# Side-chain chemistry at a minibinder interface with an ATP-grasp domain

The site on this ATP-grasp domain-containing protein from Fimbriiglobus ruber posed a mixed chemical problem. A target helix presented aliphatic and aromatic side chains interspersed with glutamates, while the neighbouring loops offered more nonpolar surface and backbone groups able to hydrogen bond. An 85-residue minibinder had to cover the greasy parts while leaving the polar groups either solvated or paired.

Target sequence: MESWTDTGEVRAGVRGGSPVFAKPLTETKSFVGCVVESEADLRLLQHLDDNLGVLAAEPVAFVSEWRYFVRRGRVVGLAHYKGEWSLAPDHDTVRRAVAAYVGAPAAYSLDYGVTADGRSLLVEANDAFALGPYGLDAVVYAEMLEDRWLELVGLPLA

Starting binder: SEEERDAELERRAFYILIVLFKAFRKAEKEGDYKAFYEIVEKMAKISNKLDKLHKKRGYGGKPIPVDKLLPDKPVEDLEEFFKEN

All structures and effects on binding described here were computed predictions, not measurements. Each variant was built from the best design so far, called the reference, and compared with it.

1. I18L and P63K changed two marginal positions: I18, in the binder's first helix, grazed target L150, and P63, in a loop, grazed target L152. The predicted verdict was an improved binder, and both mutations entered the reference. L18 and K63 made the same glancing contacts as before, so the contacts did not explain the gain.

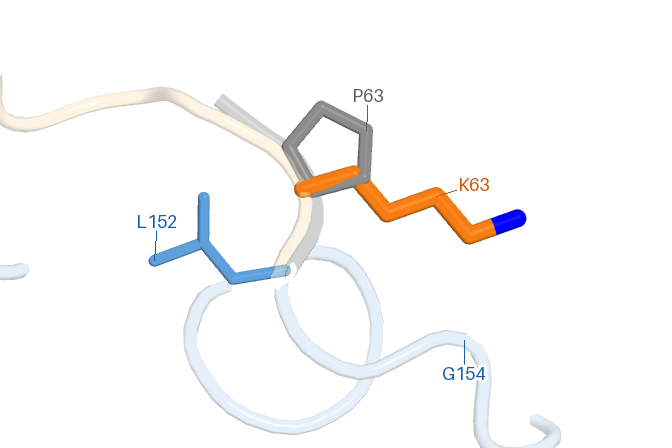
P63K beside target L152 and G154, with the old side chain in gray, the new one in orange and target residues in blue. Dashes in these pictures mark polar contacts in a single prediction; the text counts only contacts that most of the models share.

2. L50S and L69V replaced a leucine in the second helix that lay against target W149 and a loop leucine that rested on target V153. The verdict on this pair was greatly reduced predicted binding, and the reference stood. The variant could not be placed on the target with confidence. Both mutations removed nonpolar bulk, which probably left the end of the target helix poorly covered, although their shares could not be separated.

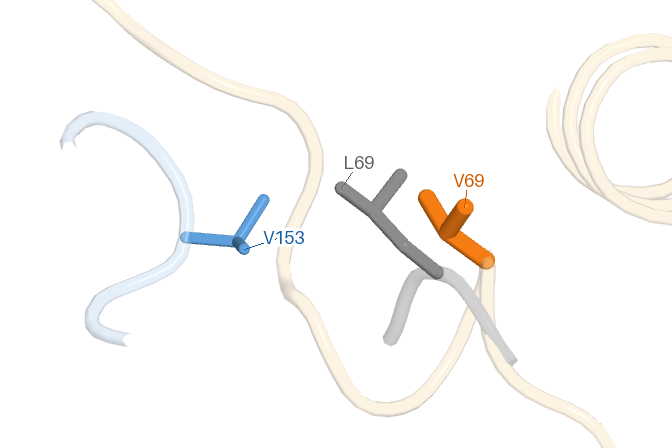
L69V near target V153, with the variant superimposed on the earlier design's pose.

3. F36E and G60Y altered a second-helix ring that covered target A138 and V139 and a loop glycine with no regular partner. Predicted binding strength seemed about level with the reference, which was retained. E36 only brushed target V139, but Y60 lay against target F129. Binder F24 replaced E28 against target V139, binder V40 reached target A138, and binder E28 came near the similarly charged target E143. The added packing may have offset the loss of the ring.

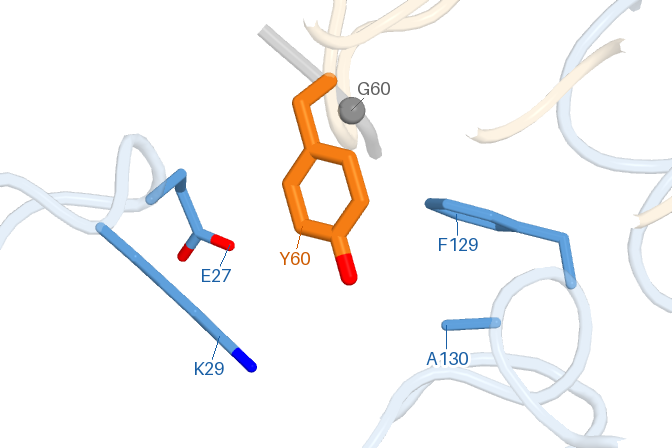
G60Y with target E27, K29, F129 and A130.

4. F14R and M43V replaced a first-helix phenylalanine touching target V153 and a second-helix methionine spanning target A142 and L145. The computed result was a large regression from the reference, and neither was kept. No reliable pose emerged from which to read contacts. A charge facing nonpolar surface could have been costly, as could valine's shorter reach and lower helix propensity.

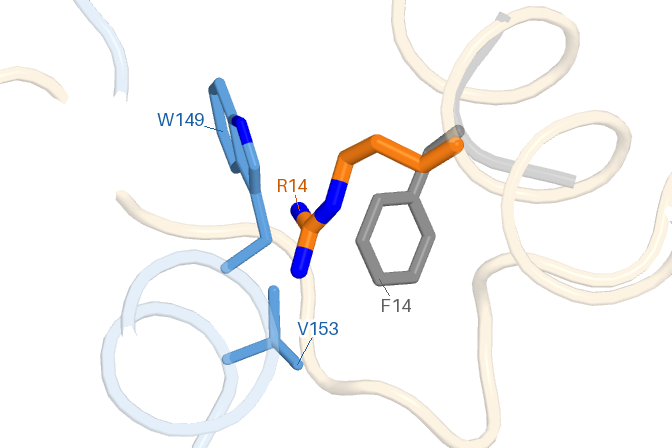
F14R near target W149 and V153, with the variant overlaid on the earlier design's pose.

5. N48Q and H54Q both fell in the second helix, where N48 had no consistent contact and H54 leaned on target W149. The pair was predicted to be strongly favorable for binding, and this variant became the reference. The binder shifted: Q48 formed a main-chain hydrogen bond with the backbone of target F129, while Q54 only skimmed target F129 and L152. Binder F14 gained packing against target F129 and W149, plus a backbone hydrogen bond to the latter. In exchange, binder S47 lost its hydrogen bond and packing with target W149, and binder E28 left target V139. Since the new bond at Q48 did not use its side chain, the benefit probably came from reseating the binder, which either mutation could have allowed.

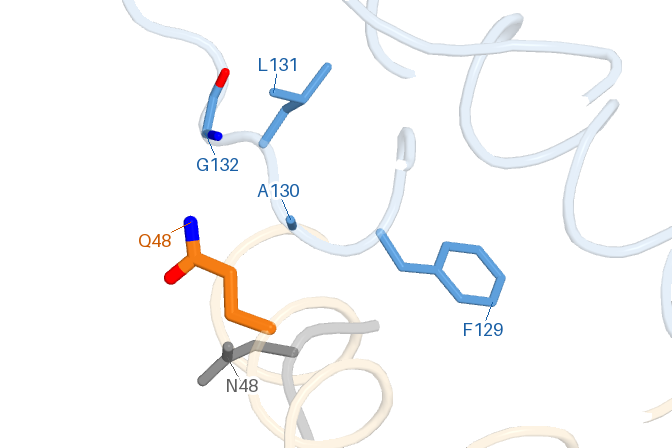
N48Q alongside target F129, A130, L131 and G132.

6. F14V and L69K changed residues that now shared a patch, with F14 contacting target F129, W149, L152 and V153, and L69 contacting target W149 and V153. The modelled verdict was a severely impaired binder, so the reference stayed. In a shifted pose, V14 scarcely reached target V153 and K69 had no stable partner. Fresh contacts, including binder L18 on target L155 and binder F21 on target L150, apparently could not make up for dismantling this hydrophobic cluster.

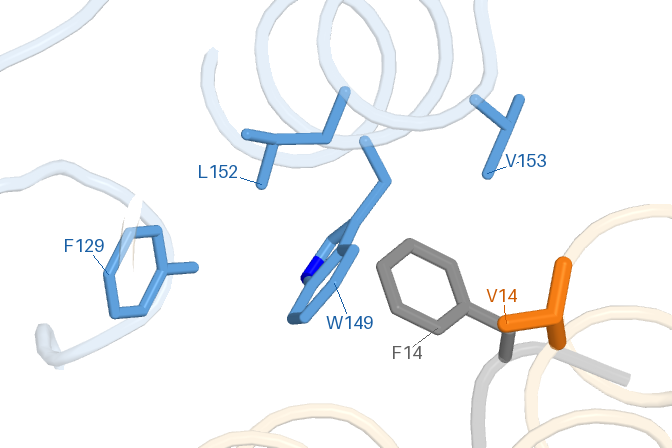
F14V with target F129, W149, L152 and V153.

7. V19K and Y37E placed charges at a first-helix position with no lasting target contact and a second-helix position whose ring sat on target A138. The verdict on these mutations was sharply reduced predicted binding, and they were dropped. Neither new side chain engaged the target, and the pose moved. Binder R25 gained a salt bridge to target E143 but approached target R71, while binder F14 lost its packing on target F129 and L152 and its hydrogen bond to target W149. Removing the tyrosine may have unseated the binder, though K19 could also have disturbed its fold.

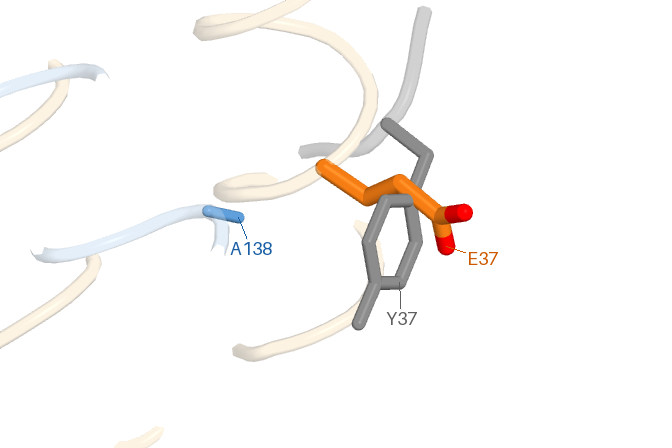
Y37E next to target A138.

8. R25G and L50F replaced a first-helix arginine salt-bridged to target E146 and the leucine that now lay on target F129. Predicted binding strength seemed far lower than for the reference, which stayed in place. The binder adopted a different pose, with F50 against target W149 and G25 making no persistent contact. Glycine gave up the ion pair and probably loosened the helix, while the larger ring may not have fitted the leucine's space.

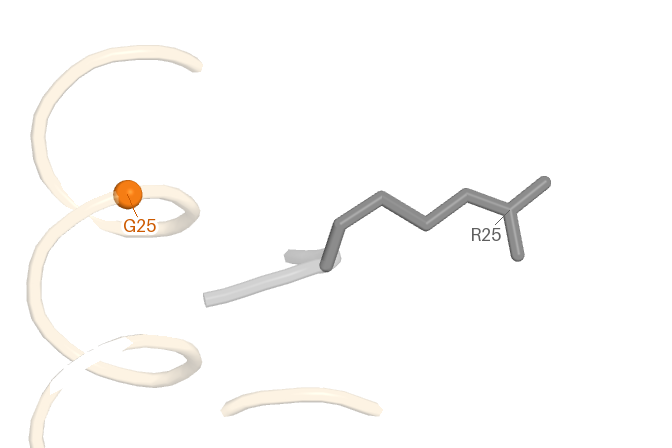
R25G, with the old binder superimposed on the new pose and no target residue near enough to draw.

9. Y59T and G60E changed adjacent loop residues, neither in regular contact with the target. The prediction was an improvement on the reference, and both were carried forward. T59 remained unengaged, E60 sat near target D127, and binder V40 gained packing on target A138. Two neighbouring carboxylates would hardly explain a gain, so an indirect effect on loop shape or seating seemed more likely.

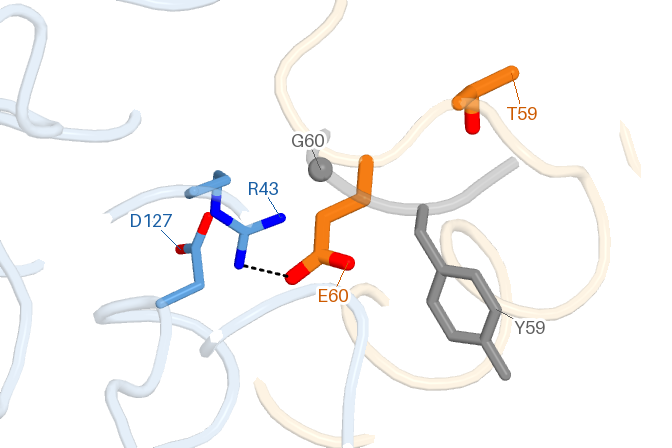
Y59T and G60E with target R43 and D127, the old binder overlaid on the new pose.

10. I64L and F82A altered a loop residue whose backbone hydrogen bonded to that of target L152, and a third-helix ring lying across target E146, W149 and L150. Together they were computed to be highly unfavorable for binding and were not retained. The binder docked differently, with neither position holding a contact. Alanine could not supply the ring's broad surface, which was a plausible cause, but the changed branching at position 64 may also have disturbed the loop.

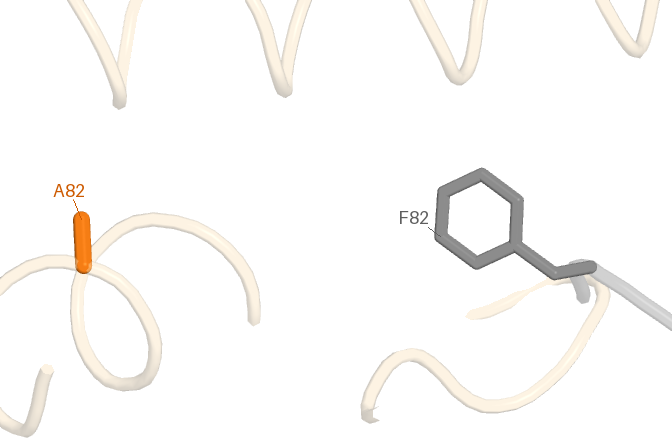
F82A, with the old binder placed on the new pose and no target residue within drawing range.

11. L50F and K55E changed the leucine on target F129 and a second-helix lysine that just reached target A130. The predicted verdict was a much poorer binder, leaving the reference unchanged. F50 again settled on target W149, and E55 had no steady partner. As the pose shifted, binder F14 lost its packing on target F129 and L152 and its hydrogen bond to target W149. A second loss involving L50F suggested that the ring crowded this cluster, although it was never tested alone.

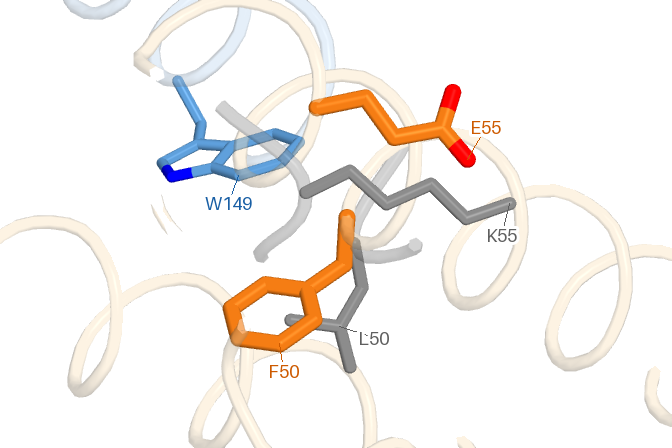
L50F and K55E with target W149, the old binder superimposed on the new pose.

12. A44I and Q48F enlarged two second-helix residues: A44 sat against target Y141, and Q48 touched target L131 while bonding to the backbone of target F129. The verdict on the pair was much weaker modelled binding, and it was set aside. Neither replacement kept a contact, the binder shifted, and its V40 came away from target P133. This helix probably approached the target too closely to accept the extra bulk at one or both positions.

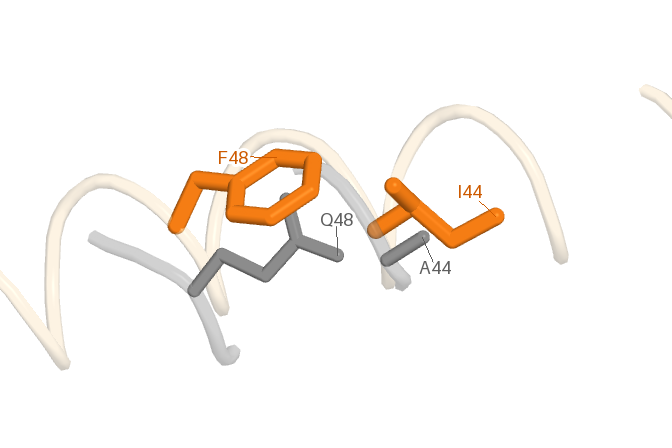
Q48F and A44I, with the old binder overlaid on the new pose and no target residue close enough to show.

13. R25K and L78I were chemically conservative changes to the arginine paired with target E146 and a third-helix leucine that brushed target L155. Expected binding strength fell far below that of the reference, which was kept. In the shifted pose, K25 made no salt bridge and I78 grazed target P133. Binder Y37 and V40 left target A138, and binder V66 left target V153. Lysine may have lacked the reach and hydrogen-bonding geometry of arginine, consistent with the loss in the R25G variant, but a β-branched residue in the third helix could also have contributed.

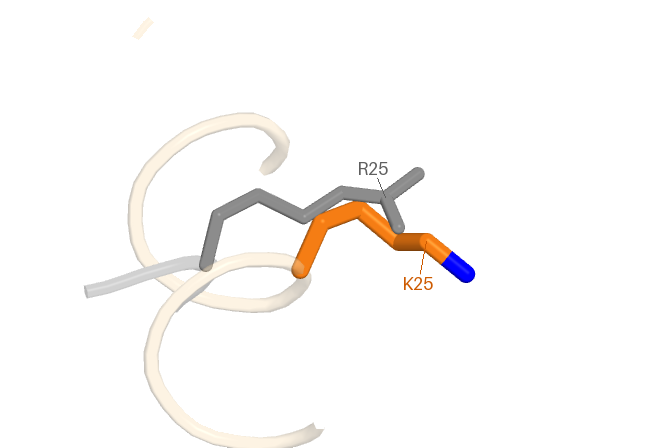
R25K, with the old binder aligned to the new pose and no target residue near enough to appear.

14. V40I and E60S changed a second-helix valine nestled among target P133, A138 and Y141, and the loop glutamate near target D127. The prediction showed essentially no change from the reference, so neither was adopted. I40 kept the same partners, S60 had no regular contact, and binder Y37 lost its packing on target A138. There seemed to be room for another carbon at position 40, and no particular need for glutamate at 60.

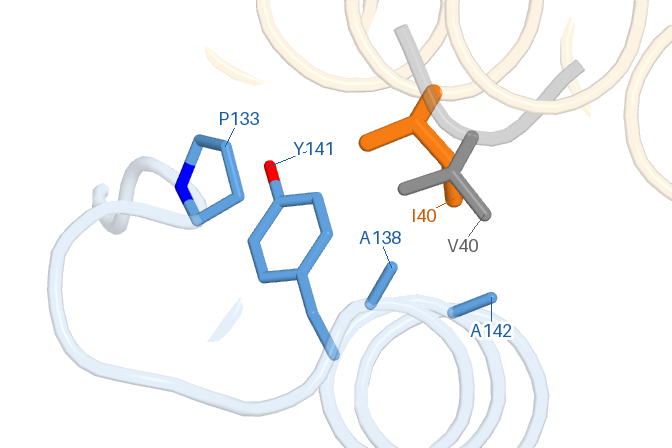
V40I among target P133, A138, Y141 and A142.

15. L17A and F36V shortened a first-helix leucine on target W149 and the ring over target A138 and V139. They were predicted to be strongly unfavorable for binding, and the reference held. A17 and V36 kept only faint contact with target W149 and V139, respectively. Binder V40 lost target P133, and binder Q48 lost its backbone bond to target F129. Because the F36E variant had tolerated losing the ring, L17A was the likelier cause, though that comparison involved a different substitution and possible compensation by Y60.

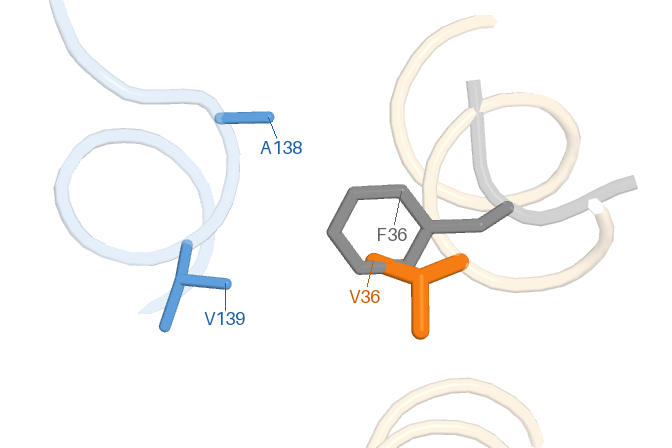
F36V beside target A138 and V139.

The best design overall was variant 9, carrying I18L, N48Q, H54Q, Y59T, G60E and P63K. It was predicted to bind far better than the starting design, with a confidently modelled interface.

Final binder: SEEERDAELERRAFYILLVLFKAFRKAEKEGDYKAFYEIVEKMAKISQKLDKLQKKRGTEGKKIPVDKLLPDKPVEDLEEFFKEN

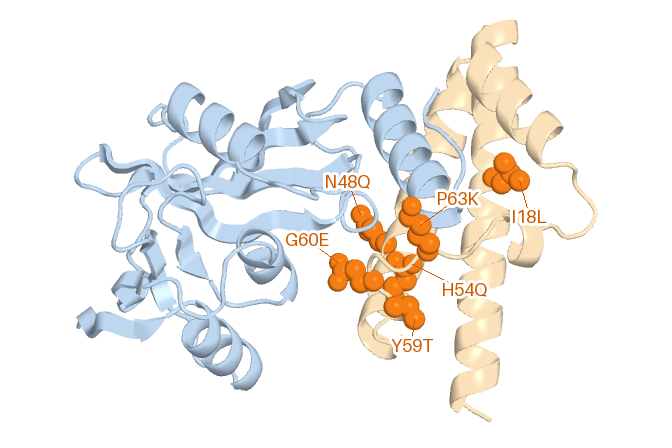
The whole final complex, with the target in pale blue, the binder in pale orange and side chains that differ from the start as orange spheres.

For this target, the predictions favored a closely fitted hydrophobic cover over target F129, W149 and V153, supplied by aromatic rings at binder positions 14 and 82 and leucines at 17, 50 and 69. Further along the target helix, binder F21, F24, Y37 and M43 extended the packing, with valine or isoleucine at 40 and a small alanine at 44 facing target Y141. The favored polar contacts were a salt bridge from binder R25 to target E146, hydrogen bonds from binder S47 and Q48 to the backbone of target F129, and a backbone bond from binder I64 to target L152. Glutamines at binder 48 and 54 were favored as a pair, whereas loop position 60 accepted varied chemistry.

Because mutations always came in pairs, these individual preferences remained inferences. With that limit, the predictions argued against shrinking or charging the binder's central hydrophobic residues, adding bulk at 44, 48 or 50 as those variants did, and treating lysine as a substitute for arginine at 25.